Editing a helical minibinder against a bacterial thiol-disulfide isomerase

The target was a bacterial thiol-disulfide isomerase.

Target sequence: MRDEPSGETGPPDGDTYILRLFIAGPSPLSRRAIVNTRRICETHLTGRYELEILDLSQNPELAGPHQIIGAPTLVKESPLPVRRFVGDMSRTAVILHGLGLPDAGGADPFSEP

Starting binder sequence: MTEEEYQKILAKLRAEREVLRKQIGIVFKAYLKLEKEDKEKAEAAFELFEKLQAAQSNVSQAIRKVAREIQRLREAQ

Predicted structure:
């Protein structure tokens, strides 16, 4: 018997977020994406995430299956659903919302025009 | 090498990855603080952070390689 009073933002089922950040070589854009992603993980997912940095110049075979059309791209592989974010990951509220994180950072998805 | 021996290696690699994850968090927090105080020291912390990330990536690749060897042993048995 389950009682889940907050059915809109249900908690993740898995204990650990599995995240992959795809970059295109060392660049200032890649550095910003790495720093911004790591900041989100350490602030909101402390102890509950695995983040892999994958350079498409060294792993080109990964672009097709993940539908990586630009770099940098952050992919949340787990918990489901899979989500993708393109850019330098500087828009923290958008990323927190897409990661399905509960009331952790005051993200407000209602502000979209 | 037997599957049991590979499984022990896999457990050790996962433990090492967890230690690296914690170290990366500590160094990254230091980088963020230093960036506000001393840019030269912040860059040194970022270089350490990058080396730790590379080490973690190497451990992750080793984990995948060991997992593939375990799969090969299962298929051969």
């Amino acid at each position: 018997m389950r009682d889940e009073p907050s059915g809109e933002t249900g908690p993740p089922d898995g204990d650990t977020y599995i995240l992959r950040l795809f970059i295109a070589g060392p660049s200032p854009l890649s550095r910003r994406a790495i720093v911004n992603t790591r900041r989100i993980c350490e602030t909101h997912l402390t102890g509950r995430y695995e983040l892999e940095i994958l350079d498409l110049s060294q792993n080109p075979e990964l672009a097709g299956p993940h539908q990586i059309i630009g770099a940098p791209t952050l992919v949340k592989e787990s918990p489901l659903p899979v989500r993708r974010f393109v850019g330098d990951m500087s828009r923290t509220a958008v990323i927190l919302h897409g990661l399905g994180l509960p009331d952790a950072g005051g993200a407000d998805p209602f502000s979209e025009p | 090498m037997t599957e049991e021996e590979y499984q022990k290696i896999l457990a050790k690699l996962r433990a090492e990855r967890e230690v690296l994850r914690k170290q990366i968090g500590i160094v990254f927090k230091a980088y963020l603080k230093l960036e506000k105080e001393d840019k030269e020291k912040a860059e040194a912390a970022f270089e350490l952070f990058e080396k730790l990330q590379a080490a973690q990536s190497n451990v992750s690749q080793a984990i995948r390689k060991v997992a593939r060897e375990i799969q090969r042993l299962r298929e051969a048995q």

All structures and effects described here came from computational prediction, and none was confirmed by experiment.

Mutant 1. F46E was predicted to destabilize binding relative to the starting design, which served as the first reference. F46, in the binder's second helix, had rested against R31 and V35 of a target helix. The glutamate formed a salt bridge with target R31 but gave up the contact with V35. The binder shifted, and its Y31 and E43 lost their polar links to that same arginine. The new charge pair apparently could not make up for the nonpolar surface and the bonds it displaced.

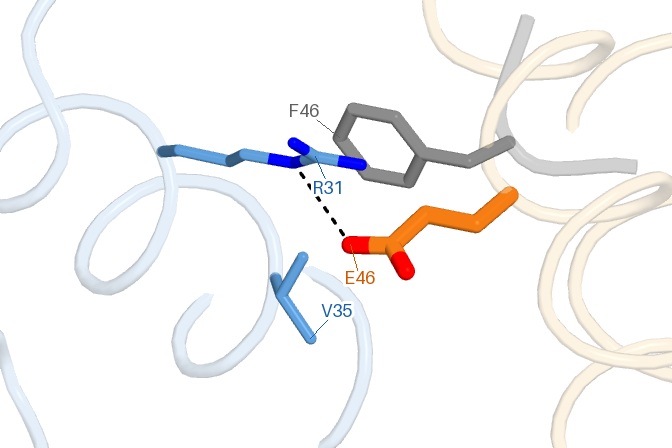
F46E beside target R31 and V35, with the old side chain in gray, the new one in orange and target residues in blue. Here and below, any dashes link polar atoms that lie close in one sampled model; the text counts only contacts that most of the models share.

Mutant 2. The E43A edit compromised predicted affinity for the target. E43, about a turn from F46 on the second helix, had formed a salt bridge with target R31, whereas alanine made no lasting contact. The binder moved, and the hydrogen bond from its Y31 to the arginine also disappeared. The glutamate may have both balanced the arginine's charge and held it in place for other partners.

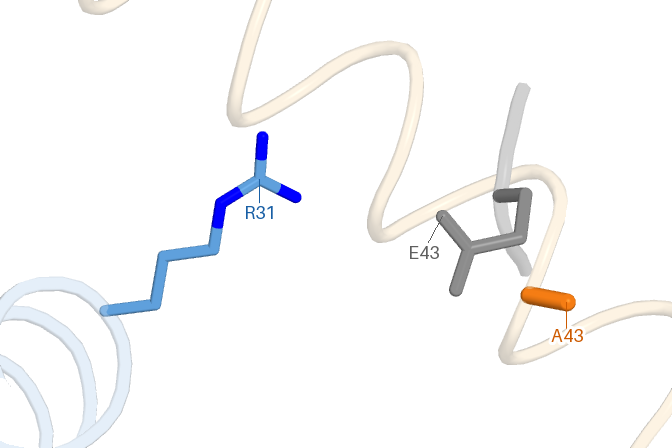
E43A beside target R31.

Mutant 3. The affinity of Q53M was estimated to be far lower than that of the reference. Q53, on the binder's second helix, had made a hydrogen bond to target R38. Methionine is similar in length but lacks the amide oxygen that readily accepts such a bond. The mutant could not be placed reliably on the target, so the missing bond was only a plausible cause.

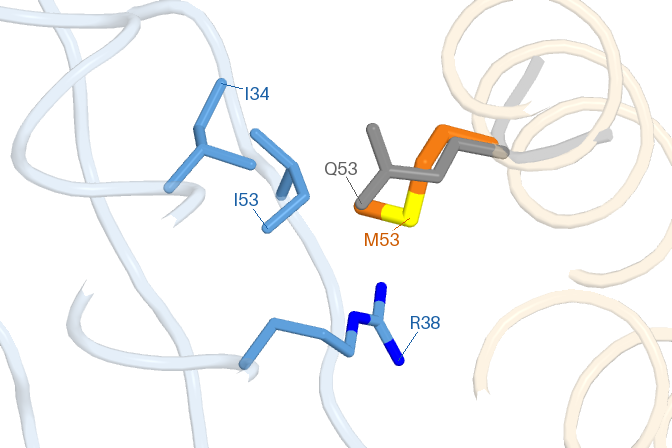
Q53M laid onto the reference's pose, with target I34, R38 and I53.

Mutant 4. F49V was predicted to stabilize binding and became the reference. The phenylalanine, on the binder's second helix, had lain against target I34 and R38, while the smaller valine only grazed R38. Binder Q53 now packed against that arginine, although binder E18 came near the like-charged target E50. Removing the ring may have relieved crowding and let R38 sit more comfortably against its other neighbors.

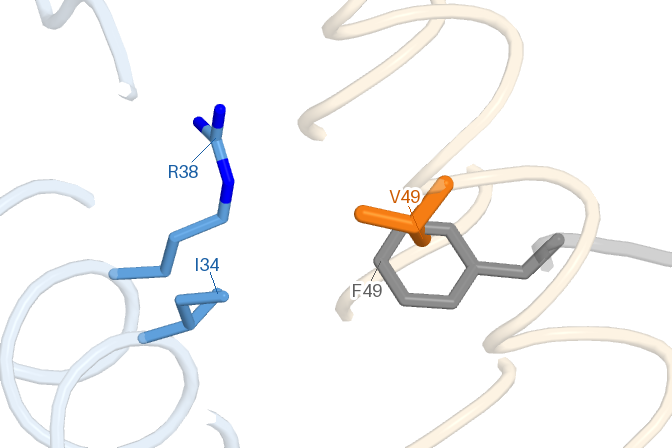
F49V beside target I34 and R38.

Mutant 5. The Q53F edit severely compromised predicted affinity. In the reference, binder Q53 hydrogen-bonded to target R38 and lay against both that residue and target I53. Phenylalanine touched target I34 and I53 but left R38. As the binder shifted, its S60 gained a hydrogen bond to target E52 and its F28 lost contact with target R39. Together with Q53M, this suggested that nonpolar bulk was a poor substitute for a polar partner to R38.

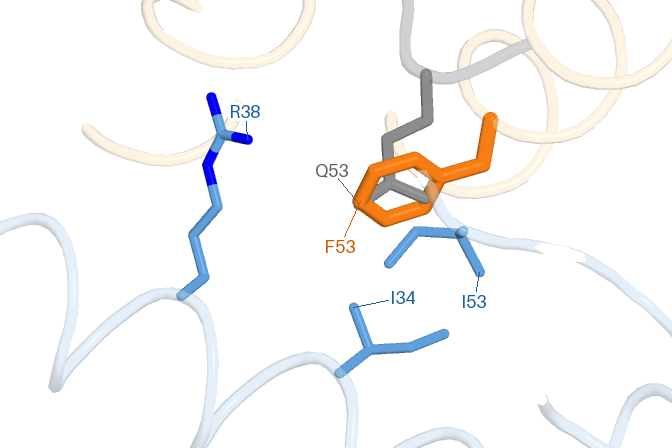
Q53F beside target I34, R38 and I53.

Mutant 6. F46E, now made in the F49V background, had a lower estimated affinity than the reference. The binder's ring had covered target R31, I34 and V35, but the glutamate merely brushed V35. The binder was displaced, and its E43 lost the salt bridge to target R31. In both backgrounds, a carboxylate seemed ill suited to this largely nonpolar patch.

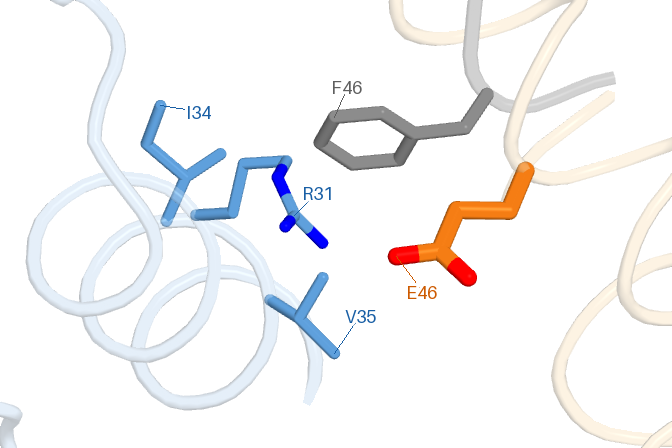
F46E beside target R31, I34 and V35.

Mutant 7. Y31F was predicted to be roughly neutral for binding, and the reference was kept. Y31, on the binder's first helix, leaned on target V35, and phenylalanine did the same. The tyrosine's earlier hydrogen bond to target R31 was not evident in this reference, which may explain why removing the hydroxyl mattered so little.

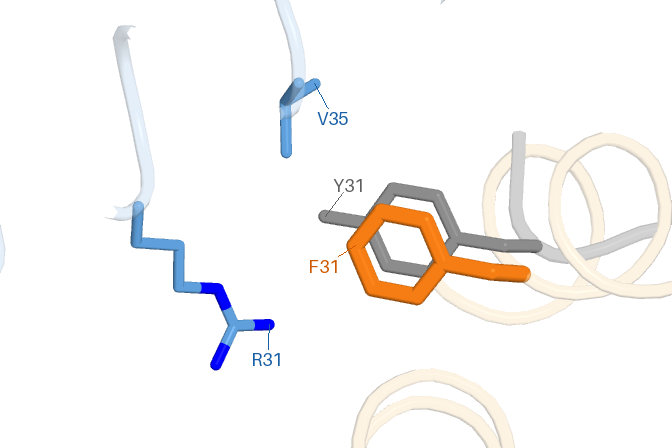
Y31F beside target R31 and V35.

Mutant 8. The R14K+F46H edits compromised predicted affinity. Neither arginine nor lysine at binder position 14, in the first helix, had a persistent target contact. H46 still met target R31 and V35 but no longer reached I34. The binder shifted, and its E35 gained a salt bridge to target R39. The smaller, more polar ring was the likelier cause of the loss, although the two edits were not tested separately.

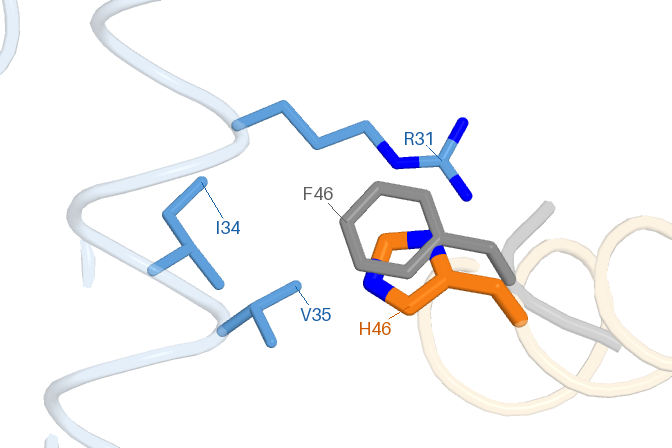
The F46H edit beside target R31, I34 and V35.

Mutant 9. The affinity of L32R+Q56M was estimated to be far below that of the reference. L32, on the binder's first helix, had touched target F110, whereas the arginine lay against target R39, bringing positive charges together. On the second helix, Q56 had lightly touched target R38, E50 and L51, and methionine retained only slight contact with L51. Binder Q53 also lost its packing against R38 as the complex rearranged. Repulsion was a reasonable explanation, but either edit could have contributed.

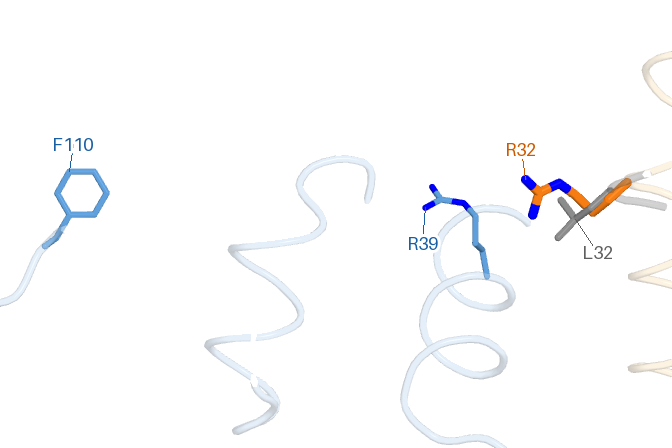
The L32R edit beside target R39 and F110.

Mutant 10. R14Y was predicted to stabilize binding and was carried forward with F49V as the new reference. The binder's arginine had made no sustained contact, while the tyrosine settled against P12, near the target's N terminus. Aromatic rings often pair well with proline, which may account for the gain. Binder E18 also ceased to lie near target E50, though the same relief had not rescued mutants 6 and 8.

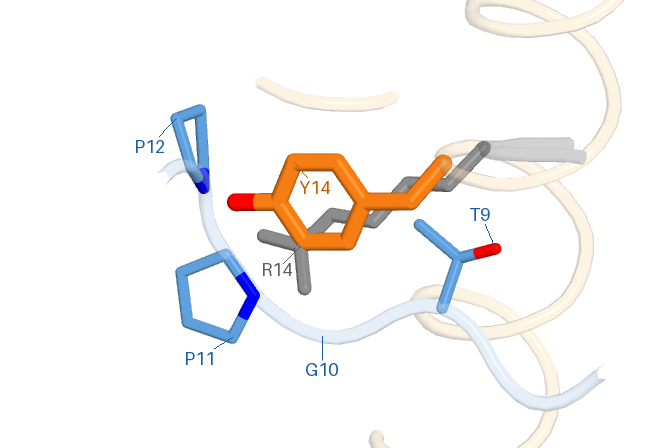
R14Y beside target T9, G10, P11 and P12.

Mutant 11. The A67R edit greatly compromised predicted affinity. Neither the alanine nor the arginine, late in the binder's second helix, engaged the target consistently. The binder adopted a different position, with its L32 touching target F110, but the contacts did not explain so large a loss.

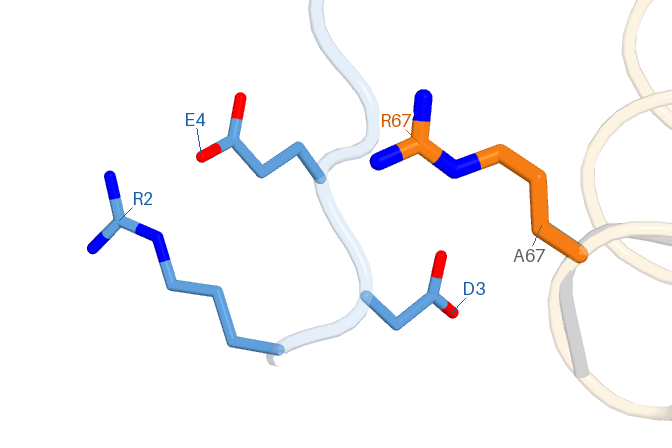
A67R, with the old binder laid onto the new pose, beside target R2, D3 and E4.

Mutant 12. I24Y had a far lower estimated affinity than the reference. I24, on the binder's first helix, had nestled against target R38, whose side chain offers a nonpolar stem below its charged tip. With tyrosine, no trustworthy arrangement of the complex emerged. The ring was probably too large for the space beside that arginine.

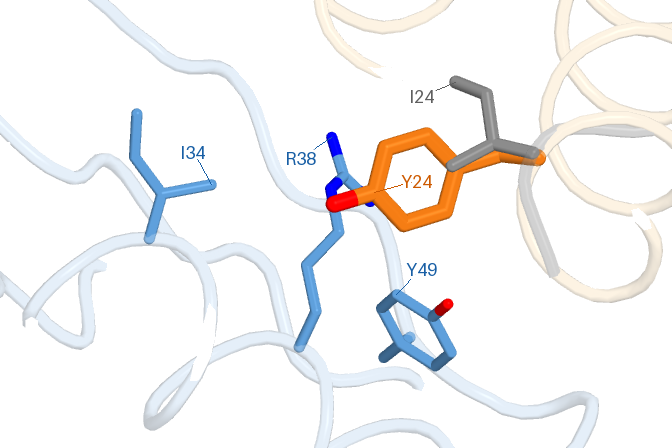
I24Y laid onto the reference's pose, with target I34, R38 and Y49.

Mutant 13. Q61M was predicted to be strongly destabilizing for binding. Position 61, on the binder's second helix, had no regular target partner before or after the edit. The binder shifted and its E18 again approached target E50, but that seemed too little to explain the result, since an earlier reference had tolerated the same approach.

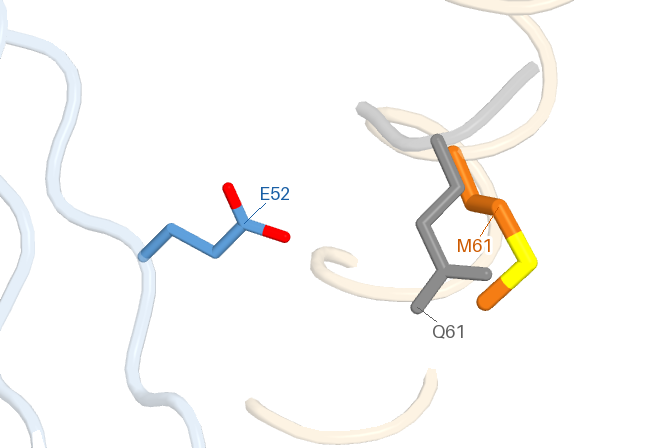
Q61M beside target E52.

Mutant 14. The F28M edit sharply compromised predicted affinity. F28, on the binder's first helix, had spanned target V35, R38 and R39, and methionine kept V35 and R38 but lost R39. In the altered complex, binder R21 lost its packing and backbone hydrogen bond with target Y49, and binder Q53 exchanged packing against target R38 for I34. The flat, rigid ring appeared to seat the binder in a way that a flexible chain could not.

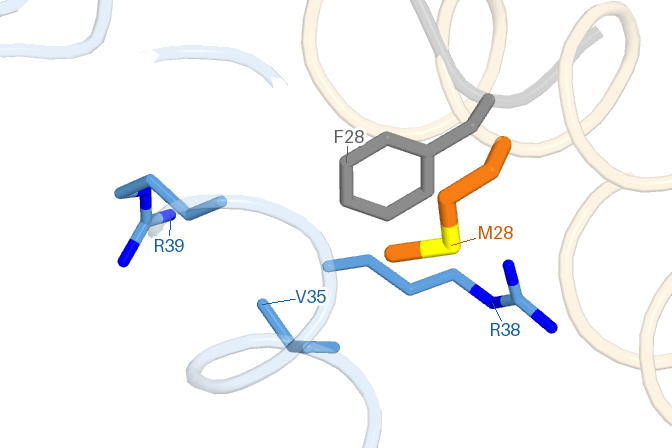
F28M beside target V35, R38 and R39.

Mutant 15. The affinity of G25K+F28W was estimated to be far lower than that of the reference. Binder G25 had only skimmed target E42, while F28, a turn away, covered target V35, R38 and R39. The mutant yielded no dependable complex. Lysine might in principle pair with E42, but both edits added bulk to the same helical face, and either could have prevented a close approach.

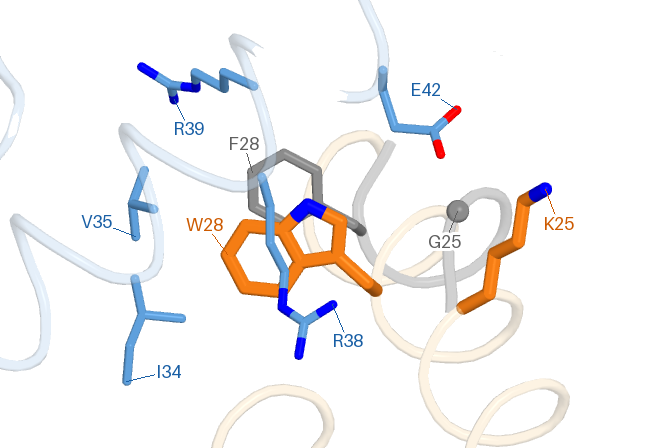
G25K+F28W beside target I34, V35, R38, R39 and E42.

Mutant 16. F46P was predicted to destabilize binding severely, and its position on the target was left uncertain. The edit removed the binder ring that covered target R31, I34 and V35. Proline also lacks the backbone amide hydrogen that sustains a helix, so distortion of the second helix probably added to the cost of the lost packing.

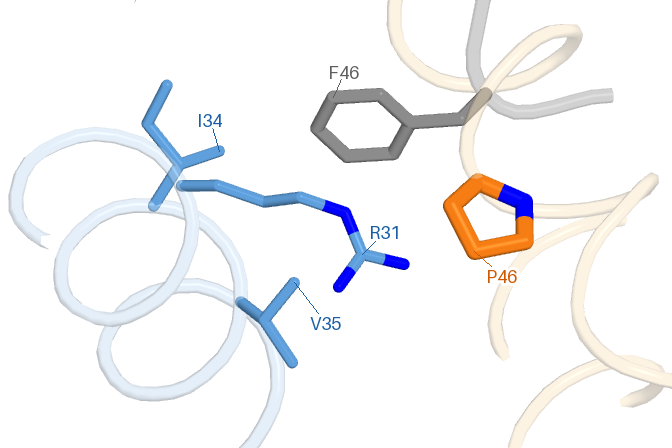
F46P beside target R31, I34 and V35.

Mutant 17. The I24V+Q56H edits boosted predicted affinity, and both joined R14Y and F49V in the new reference. Binder V24 preserved the isoleucine's contact with target R38, although binder Q53 no longer packed there. Q56 had made only glancing contacts with target R38, E50, L51 and E52, whereas H56 hydrogen-bonded to E50 and to the backbone of L51. Histidine can both donate and accept hydrogen bonds, which suits an exposed strand edge. The new bonds were the likelier source of the gain, but neither edit was tested alone.

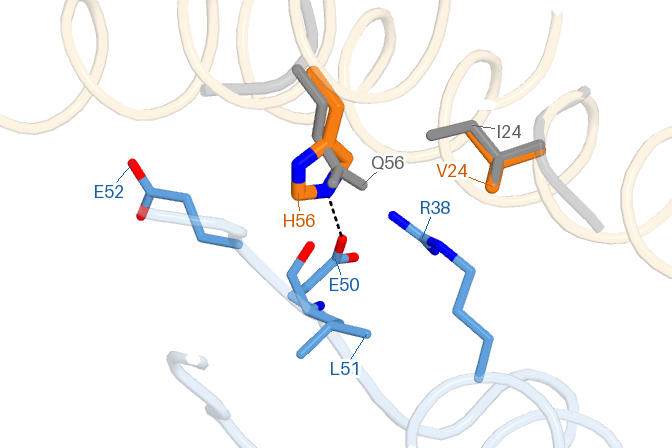
I24V+Q56H beside target R38, E50, L51 and E52.

Mutant 18. F46L+Q53H had a lower estimated affinity than the reference. Binder L46 retained contact with target R31 and V35. Binder H53 kept the hydrogen bond to target R38 and the contact with target I53, and added packing against R38 and L51. The binder nevertheless shifted, gaining salt bridges from its E35 and E50 to target R39 and R31, respectively. Meanwhile, its R17 lost the salt bridge to target E50, and its R21 lost the bond to the target Y49 backbone. Gains along the target helix seemed not to repay losses along the strand, though the cost could not be assigned to either edit.

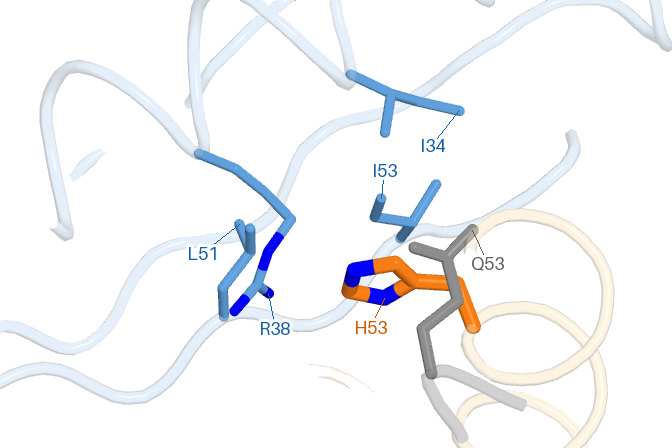
The Q53H edit beside target I34, R38, L51 and I53.

Mutant 19. Y31I was predicted to be strongly destabilizing for binding. In this reference, binder Y31 hydrogen-bonded to target R31 and rested on V35. The isoleucine mutant had no well-defined placement. Because phenylalanine had been tolerated earlier, the loss of the aromatic ring probably mattered more than the loss of the hydroxyl.

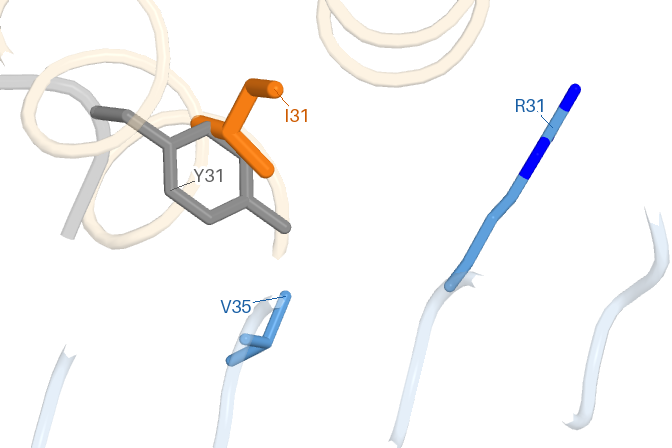
Y31I beside target R31 and V35.

The best design overall was mutant 17, which carried R14Y+I24V+F49V+Q56H. It was predicted to bind far better than the starting design, with a confidently modelled interface.

Final binder sequence: MTEEEYQKILAKLYAEREVLRKQVGIVFKAYLKLEKEDKEKAEAAFELVEKLQAAHSNVSQAIRKVAREIQRLREAQ

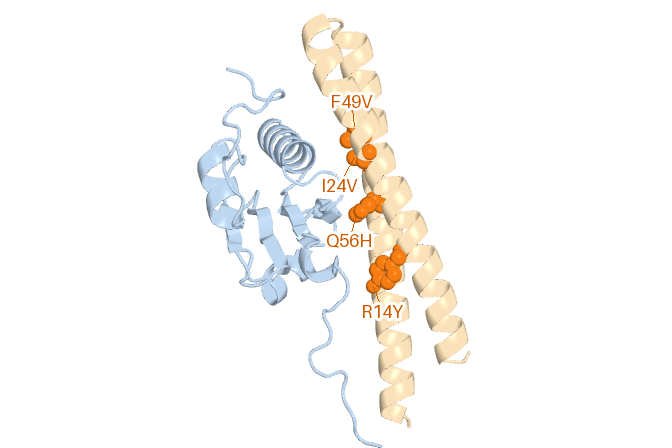
The final complex, with the target in pale blue, the binder in pale orange and side chains that differ from the start as orange spheres.

Along the target helix bearing R31, V35, R38 and R39, the predictions favored aromatic rings supported by polar partners. The preferred binder residues were phenylalanine at 28 and 46, tyrosine or phenylalanine at 31, glutamate at 43 for target R31, and glutamine at 53 for target R38. Near R38, compact nonpolar side chains fared best, with valine at binder position 49 and valine or isoleucine at 24. Binder K29 added a salt bridge to target E42, although that position was never varied.

Along the target strand from Y49 to I53, the favored design offered positive charges and hydrogen bonds. Binder R17 and R21 paired with target E50, R21 and H56 bonded to the strand's backbone, and H56 also bonded to E50. Binder S57 and R64 engaged target E52. Of these positions, only 56 was varied, and never alone. Tyrosine at binder position 14 was also favored, although its contact with target P12 was not evident in the final interface.

The predictions disfavored glutamate or proline at binder position 46, nonpolar replacements at 53, a large ring at 24, and loss of the rings at 28 and 31 or the acid at 43. With less certainty, they argued against added bulk around 25 and 28 and a positive charge facing target R39. Even binder positions 61 and 67, which lacked lasting contacts, were predicted to fare far worse with methionine and arginine, respectively, so distance from the main contacts did not make an edit safe.